Designing a minibinder against a putative nickel-responsive regulator

The target is a putative nickel-responsive regulator from a Spirochaetota bacterium, or possibly one domain of it.

Target sequence: MSNLVRFGVSIEKNLLDQFDRFIEKHGFFNRSEAIRDLIREKLSLEKGYKSESVLGTITLIYNHHVRNLSENLTDIQHGYQEYILFSNHVHISHEYCLEVIVVKGKEKELRELAVKMGGNKGVLMCLPSFLSIDIG

Starting binder: GRPSARELARAILEEAERLLAREEPPSLRELAEVYGQLMLVMAIEAGGRGRRPPTRRQREILDELIEAIRRSQ

Here is the predicted structure of the unmutated complex.
């Protein structure tokens, strides 16, 4: 029934050390089990998006020296402006900006916003964090 | 039930304090996540319609998080 396939990966030593500690903490028997579980979890999350309203943030770290990046990000956000409550920009170095965009609306649309922004060259991090809310 | 906005805000502030006090320097991702969580708390306290000004303690923690982020760069 199950037909397992072997493949190899290259991974930074420090990251692998952290992963091994995670494996031990969560009671996995080995790396293979943990990897399969993470793959299933990630694939399940991508298939299980809810259409209900969420409140949350999309946190960006990006290189503001990349040509047109700031303008492209702003243009993308304008297409979703009805979902954006406010945002906050902080220059964290001469190269990088931290931007937190506080959002409210349909989870599917907000995840599309995050994907569109995160797909731009120069974006170091694009992290959505959503909380389901009752309309009450 | 679900935690109140007050309980959530307290939990996030405690997590930020633990992160900032840790001997091992926190990663950029860890700091950015907590920073974003504090921004979310302000939106929750405003009923989801905008942003409420941070309390004195929230402002202190936000400033410390930004300084830690800058040091990690």
């Amino acid at each position: 029934m199950s037909n397992l396939v072997r493949f190899g990966v290259s991974i930074e030593k420090n990251l692998l050390d952290q992963f091994d500690r995670f494996i031990e903490k969560h009671g996995f028997f080995n790396r293979s089990e943990a990897i399969r579980d993470l793959i299933r979890e990630k694939l399940s999350l991508e298939k299980g998006y809810k259409s209900e309203s969420v409140l949350g943030t999309i946190t960006l770290i990006y290189n503001h020296h990349v040509r047109n990046l700031s303008e492209n990000l702003t243009d993308i956000q304008h297409g979703y402006q009805e979902y954006i409550l406010f945002s906050n920009h902080v220059h964290i170095s001469h190269e990088y900006c931290l931007e937190v965009i506080v959002v409210k609306g349909k989870e599917k649309e907000l995840r599309e916003l995050a994907v569109k922004m995160g797909g731009n060259k120069g974006v170091l991090m694009c992290l959505p964090s959503f909380l389901s809310i009752d309309i009450g | 039930g679900r935690p109140s906005a007050r309980e959530l805000a307290r939990a996030i502030l405690e997590e930020a304090e633990r992160l900032l006090a840790r001997e091992e320097p926190p990663s950029l991702r860890e700091l950015a996540e907590v920073y974003g969580q504090l921004m979310l708390v302000m939106a929750i306290e405003a009923g989801g319609r905008g942003r409420r000004p941070p309390t004195r303690r929230q402002r202190e923690i936000l400033d410390e998080l930004i300084e830690a982020i800058r040091r990690s760069q």

All structures and effects described here are predictions from a structural model, unverified by experiment.

1. G50P changes a binder loop glycine that only brushes the target's Phe86. Introducing it is predicted to lower affinity. Pro50 makes no steady contact, and the neighboring Arg51 leaves Phe86, although the binder's Leu40 gains the target's Thr57. Proline may stiffen the loop in an unhelpful shape. The starting design remains the running best.

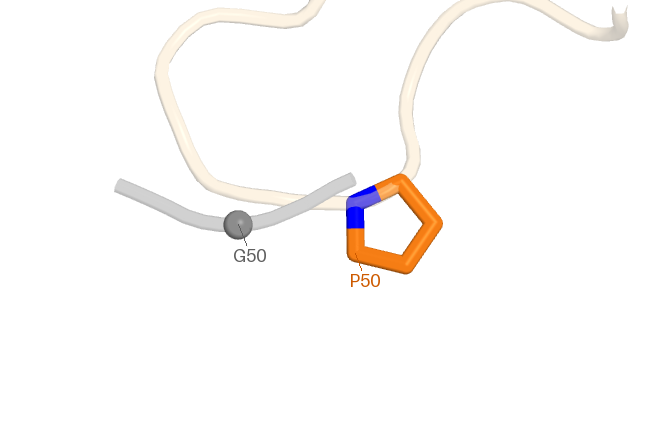
G50P, with no target residue near enough to draw; close-ups show old side chains in gray, new ones in orange and target residues in blue. Throughout, dashed lines are the polar contacts of just the one model drawn; the text goes by what most predictions agree on, which may be fewer bonds.

2. R56P replaces an arginine in the binder's helix 3 that has no steady target contact. Swapped into the running best, it leaves predicted binding about the same. Pro56 also stays clear of the target, while the binder's Gln73 gains the target's Ser93. Proline is probably tolerated because it sits near the start of the helix. The substitution is not kept.

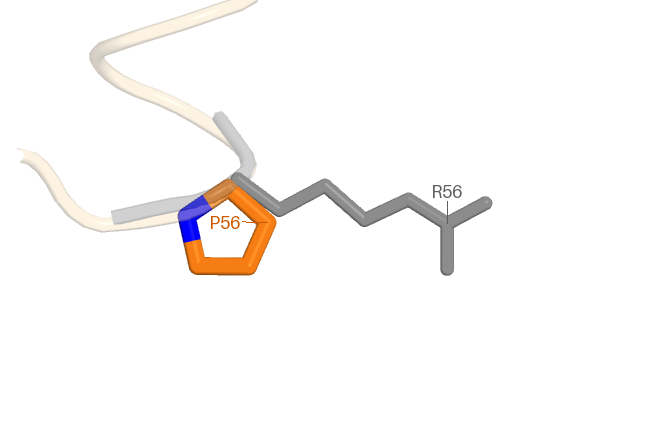
R56P, with no target residue close enough to show.

3. L28F, R29E and M39I all lie in binder helix 2. Leu28 rests on the target's Ile61, Arg29 on Met125, and Met39 on Asn88 and Val100. Together they greatly weaken predicted affinity. Phe28 additionally reaches Ile92, Glu29 nearly loses Met125, and Ile39 trades Asn88 for Phe86. The added bulk at 28 or the charge reversal at 29 could be costly, but this mutant isolates no cause.

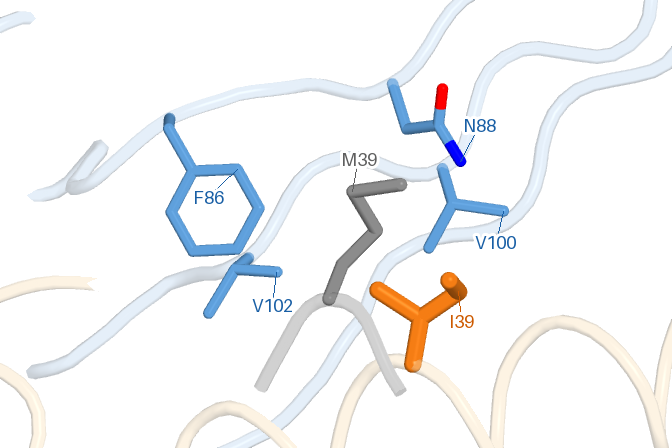
M39I beside the target's Phe86, Asn88, Val100 and Val102.

4. E33I replaces a helix 2 glutamate lying against the target's Leu127. Relative to the running best, the modelled association is essentially unaltered. Ile33 only grazes Leu127, and the binder's Ala43 picks up the target's Leu55. A hydrophobic side chain seems to offer little when it hardly reaches its partner, and Glu33 stays.

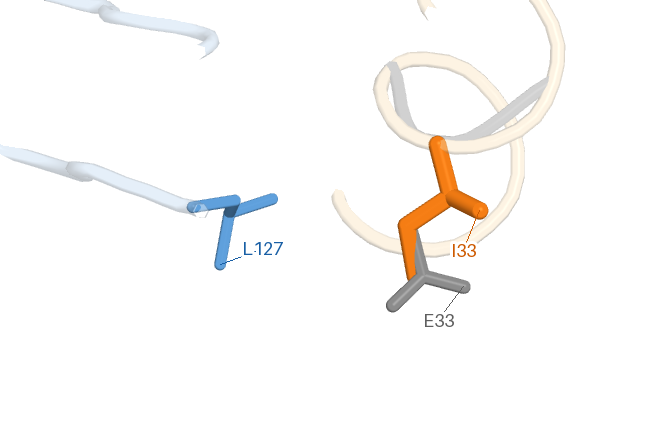
E33I near the target's Leu127.

5. R29Y, G47D and R51K alter the binder's Arg29, which touches the target's Met125, and two loop residues: Gly47, which skims Lys104, and Arg51, which lies on Phe86. Edited this way, the binder is expected to bind less strongly. Tyr29 moves to Leu127, neither Asp47 nor Lys51 holds a contact, and the binder's Tyr35 loses its hydrogen bond to the target's Asn88. These losses may explain the decline, though no single substitution can be blamed.

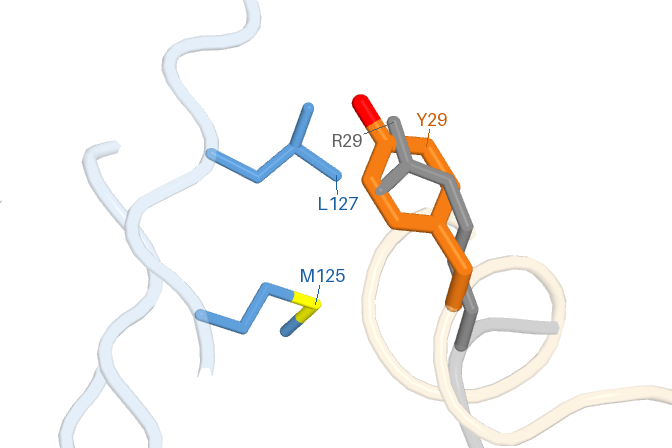
R29Y with the target's Met125 and Leu127.

6. Y35F, I44Y and R70I span binder helices 2 and 3. Tyr35 hydrogen-bonds to the target's Asn88 and sits against Leu98 and Val100; Ile44 touches Leu55; Arg70 bonds to the His91 backbone and leans on Ile92. Introducing all three sharply lowers predicted affinity. The mutant has no reliable pose, so its contacts are unknown. Neither Phe35 nor Ile70 can make the old side-chain hydrogen bond, which may contribute.

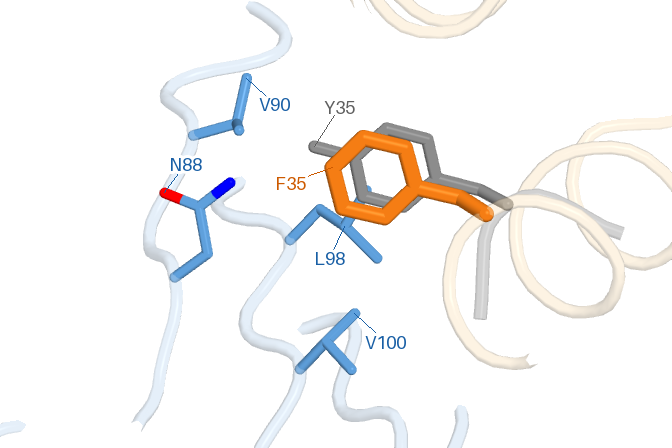
Y35F among the target's Asn88, Val90, Leu98 and Val100.

7. E33D, R51F and I66A change the binder residues that meet the target's Leu127, Phe86 and Val90, respectively. Swapped into the running best, they impair predicted binding. Phe51 keeps Phe86, but the shorter Asp33 and Ala66 lose their partners, and the binder's Arg70 no longer bonds to the target's His91. Shortened side chains plausibly loosen the fit, though their effects cannot be separated from that of Phe51.

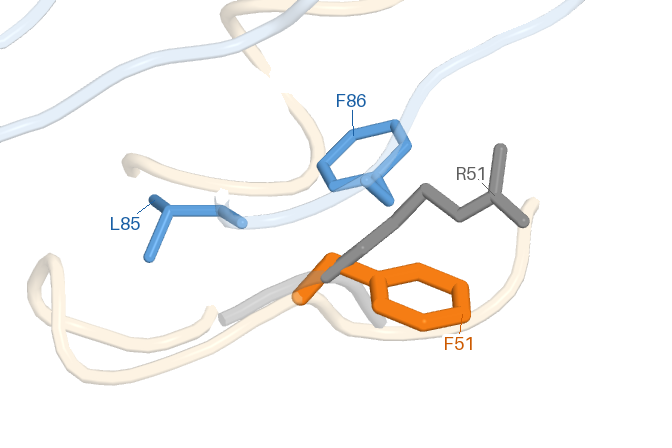
R51F next to the target's Leu85 and Phe86.

8. R29M, I44M and G48W replace the binder's Arg29, on the target's Met125; Ile44, on Leu55; and loop residue Gly48, in faint contact with Leu85 and Lys104. The combination weakens computed affinity. Both methionines retain the old partners, and Trp48 lies against Leu55, Leu85 and Val102. The contacts do not explain the decline, although losing glycine's flexibility could strain the loop.

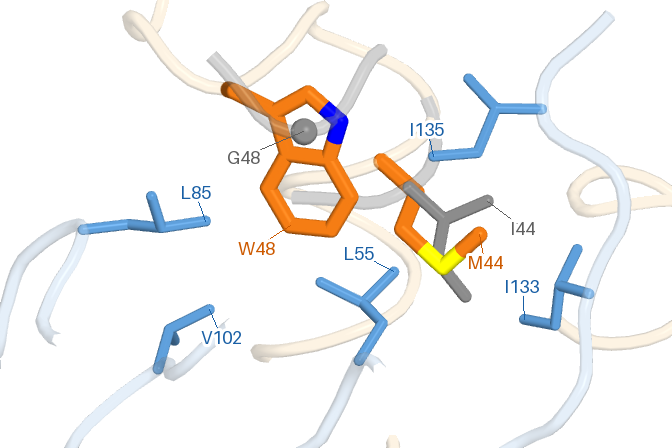
G48W and I44M with the target's Leu55, Leu85, Val102, Ile133 and Ile135.

9. A11R, M39I and R51W affect three parts of the binder. Ala11, in helix 1, has no steady contact; Met39 touches the target's Asn88 and Val100; Arg51 touches Phe86. Relative to the running best, they strengthen the predicted association, and this mutant takes its place. Ile39 adds Phe86 to its partners, Trp51 also rests on that ring, and Arg11 grazes the target's Phe29. The binder's Tyr35 now nestles against Asn88, Leu40 reaches Thr57, and the Gly48 backbone hydrogen-bonds to Lys104. Hydrophobic enclosure of Phe86 is a plausible reason, but the credit is shared: M39I also appears in mutant 3, which fares far worse.

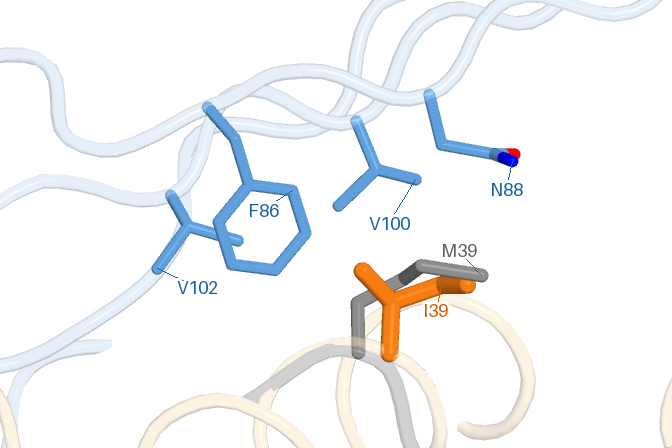
M39I and the target's Phe86, Asn88, Val100 and Val102.

10. L40Q replaces a helix 2 leucine seated on the target's Leu55, Gly56, Thr57 and Leu131. With this substitution, the binder is predicted to bind less strongly. Gln40 gains a hydrogen bond to the Ser129 backbone but loses Leu55, and the binder's Tyr35 no longer fits closely against Asn88. The new bond apparently does not repay putting a polar amide on a largely nonpolar patch.

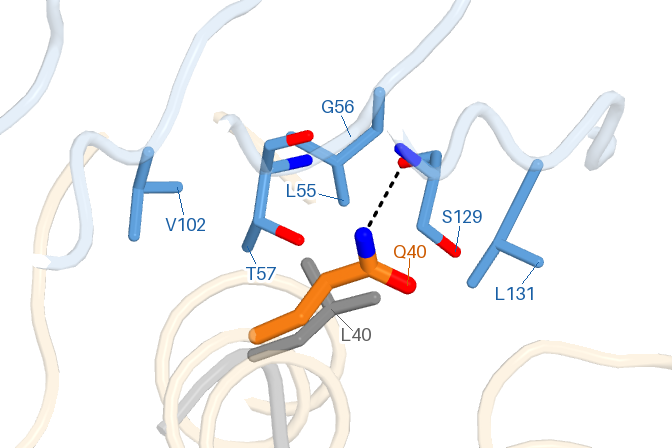
L40Q amid the target's Leu55, Gly56, Thr57, Ser129 and Leu131.

11. Y35G removes the helix 2 side chain that bonds to the target's Asn88 and covers Leu98 and Val100. Introducing it lowers predicted affinity drastically. No dependable pose emerges. This single substitution suggests that Tyr35 is an anchor, with a ring for the hydrophobic surface and a hydroxyl for the asparagine, although glycine may also destabilize the helix.

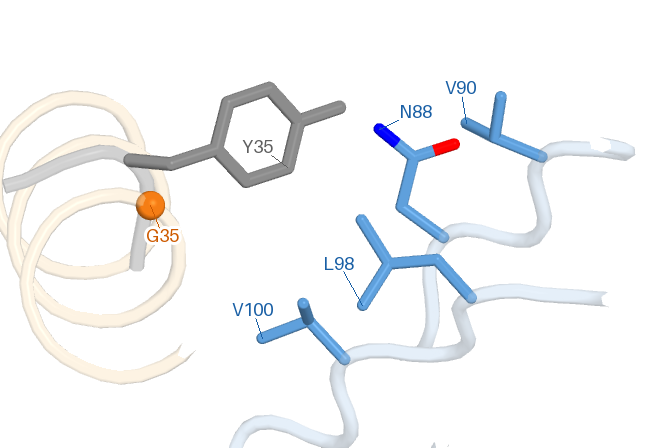
Y35G facing the target's Asn88, Val90, Leu98 and Val100.

12. A32R, G36A and I66L involve two small helix 2 residues and one in helix 3. Ala32 lightly touches the target's Thr59, Ile61, Met125 and Leu127; Gly36 skims Thr57, Thr59 and Val100; Ile66 rests on Val90. Swapped into the running best, they severely impair predicted binding. The mutant cannot be placed with confidence. Larger residues at 32 and 36 may hold the helix off the target's strands, but neither is tested alone.

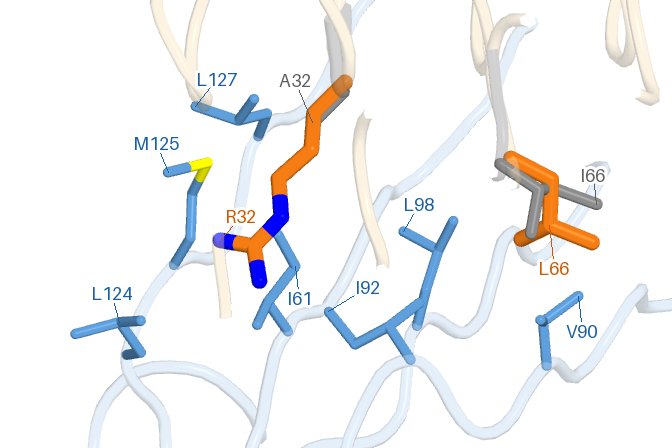
I66L and A32R, laid onto the earlier pose, near the target's Ile61, Val90, Ile92, Met125 and Leu127.

13. G48E replaces the binder loop glycine whose backbone bonds to the target's Lys104. It greatly weakens predicted affinity. Glu48 finds no steady partner, despite a charge that could suit lysine, and the pose shifts. The binder's Arg29 leaves Met125, Trp51 leaves Phe86, and Tyr35 loosens against Asn88, while Ile44 gains Leu55 and Arg70 bonds to the Ile92 backbone. The loop may need a conformation that glycine adopts most easily.

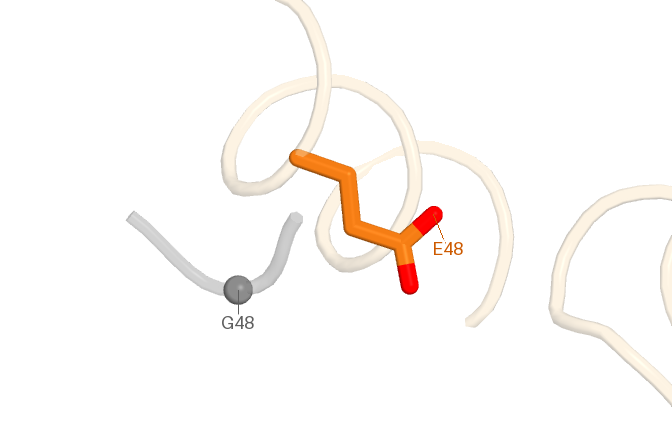
G48E, with no target residue within drawing range.

14. G48N puts asparagine at the same Lys104-bonded position in the binder. Relative to the running best, the modelled association is much weaker. The bond disappears, the pose shifts, and Tyr35 again loosens against the target's Asn88, though Glu33, Ile44 and Arg70 gain contacts. Asparagine is neutral and often substitutes for glycine in turns, so charge alone is unlikely to be the problem here.

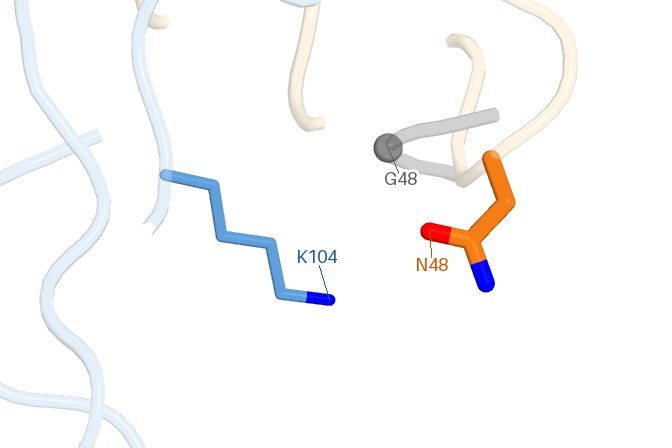
G48N near the target's Lys104.

15. R2N, Y35V and A43V change the binder's Arg2, close to the like-charged target residue Arg40; Tyr35, on Asn88, Leu98 and Val100; and Ala43, on Phe86. So edited, the binder is expected to bind far less strongly. Asn2 has no steady contact and Val43 adds Val102, but Val35 loses the hydrogen bond and scarcely reaches Leu98 and Val100. The binder's Ile39 leaves Phe86 and Asn88, and Gly48 releases Lys104. Given mutant 11, losing the tyrosine is the likeliest cause.

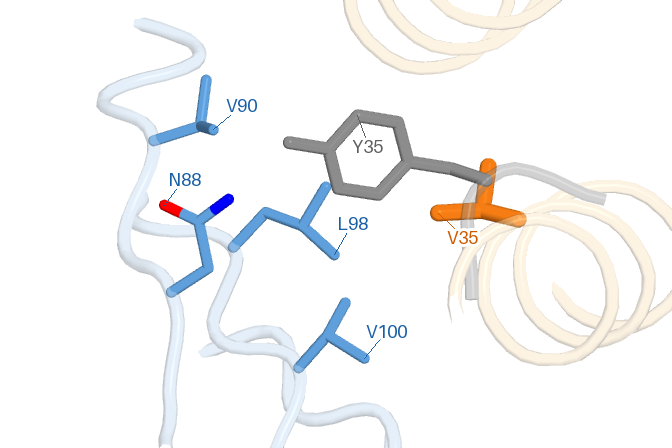
Y35V with the target's Asn88, Val90, Leu98 and Val100.

16. I44R replaces a helix 2 isoleucine that now only brushes the target's Leu55 and Leu131. Introducing it lowers predicted affinity substantially. Arg44 reaches Ile133, but the binder's Gly48 loses its bond to Lys104 and Tyr35 loosens against Asn88. A long, charged side chain probably suits these hydrophobic surroundings poorly and disturbs the adjoining loop.

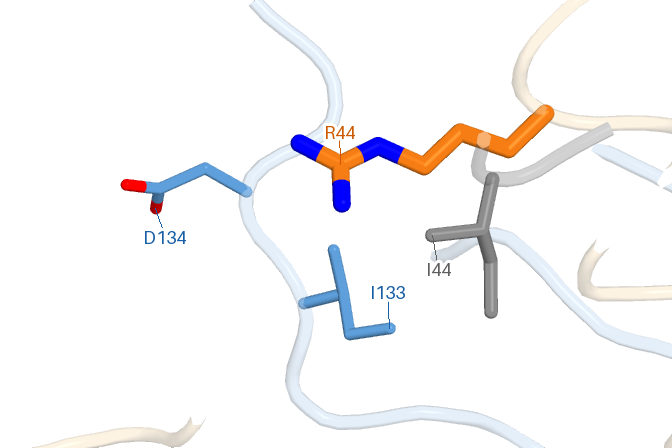
I44R beside the target's Ile133 and Asp134.

17. V34A trims a helix 2 valine with no steady target contact. Swapped into the running best, it boosts predicted binding and is carried forward. Ala34 makes no steady contact either, but the binder's Arg2 forms a salt bridge with the target's Asp134, and Gln37 hydrogen-bonds to Ser129. The effect appears indirect: alanine favors helices more than valine does and may let helix 2 settle better.

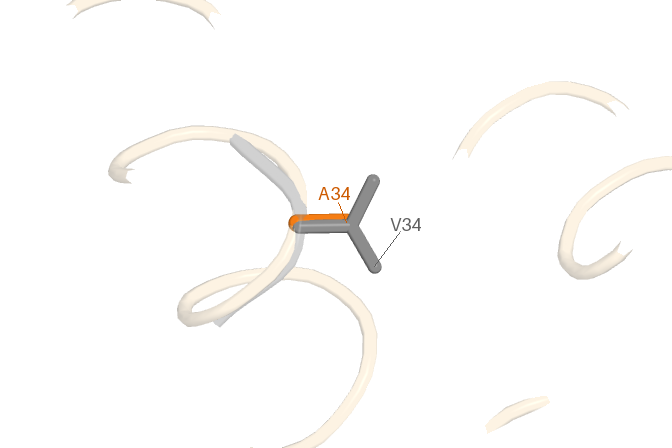
V34A, with no target residue near enough to appear.

18. A5P, I69A and S72A change Ala5 in binder helix 1, and Ile69 and Ser72 in helix 3. Only Ile69 has a steady contact, with the target's Ile92. The set leaves predicted affinity much as it is. Ala69 barely reaches Ile92, Pro5 and Ala72 stay clear, and the binder's Ala43 loses Phe86. The Ile69 contact seems dispensable, unless the other substitutions compensate. None is kept.

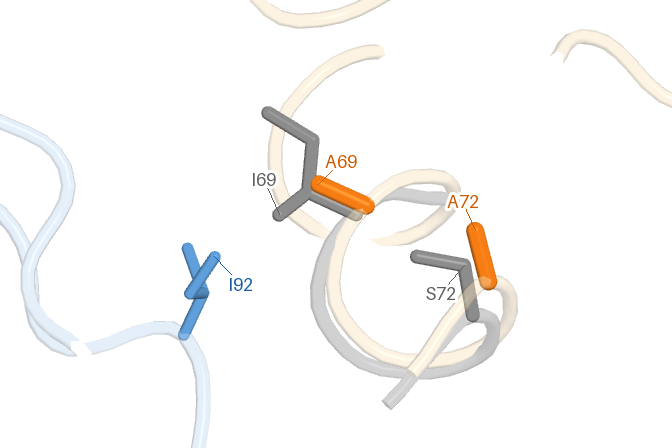
I69A and S72A near the target's Ile92.

19. G48L places a hydrophobic side chain on the binder loop residue that bonds to the target's Lys104. Relative to the running best, the predicted association is far weaker. Leu48 touches Leu55 and Leu85, and Glu33 and Ile44 gain contacts, but the Lys104 bond is gone. The binder's Gln37 also loses Ser129, Ile39 leaves Phe86, and Tyr35 loosens against Asn88. Charged, polar and hydrophobic replacements all fare poorly, pointing to a need for glycine's small size or backbone freedom.

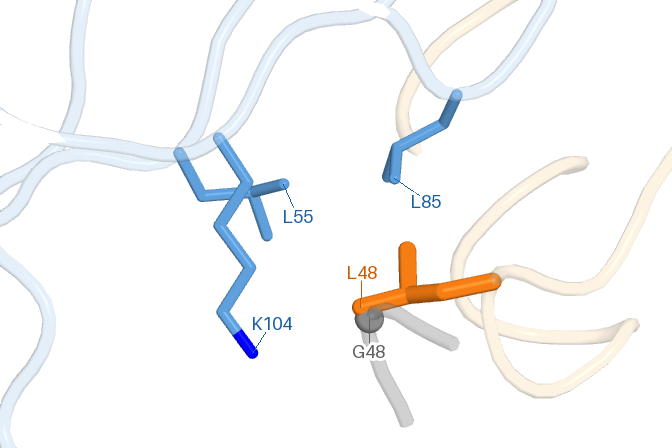
G48L with the target's Leu55, Leu85 and Lys104.

The best design overall is mutant 17, which carries A11R, V34A, M39I and R51W. It is predicted to bind far better than the starting design, with a confidently modelled interface.

Final binder: GRPSARELARRILEEAERLLAREEPPSLRELAEAYGQLILVMAIEAGGRGWRPPTRRQREILDELIEAIRRSQ

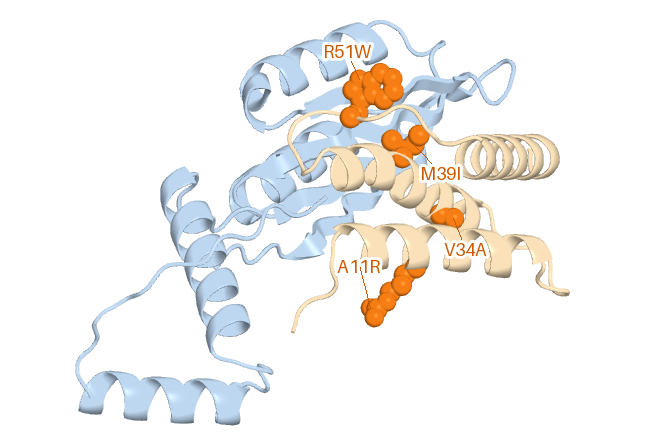
The final complex, with the target in pale blue, the binder in pale orange and side chains that differ from the start as orange spheres.

For this target, the predictions favor a helix laid closely along its largely hydrophobic strands. The clearest preferences are binder Tyr35, bonding to the target's Asn88 while covering Leu98 and Val100; a nonpolar Leu40 over Leu55, Gly56, Thr57 and Leu131; and Gly48, whose backbone bonds to Lys104. Hydrophobic residues around the target's Phe86, here Ile39, Ala43 and Trp51, also appear favorable, though none is tested alone.

At the edges, binder Leu28 meets the target's Ile61 and Met125, Arg29 meets Leu127, Ile66 meets Val90, and Arg70 lies on Ile92 while bonding to the His91 backbone. Alanine is favored over valine at binder position 34, apparently helping Gln37 reach Ser129 and Arg2 reach Asp134.

The predictions argue against removing Tyr35, adding a side chain at binder position 48, and placing glutamine at 40, arginine at 44 or proline at 50. More tentatively, they favor keeping 32 and 36 small. A new contact seems to help little when it comes at the expense of these central interactions.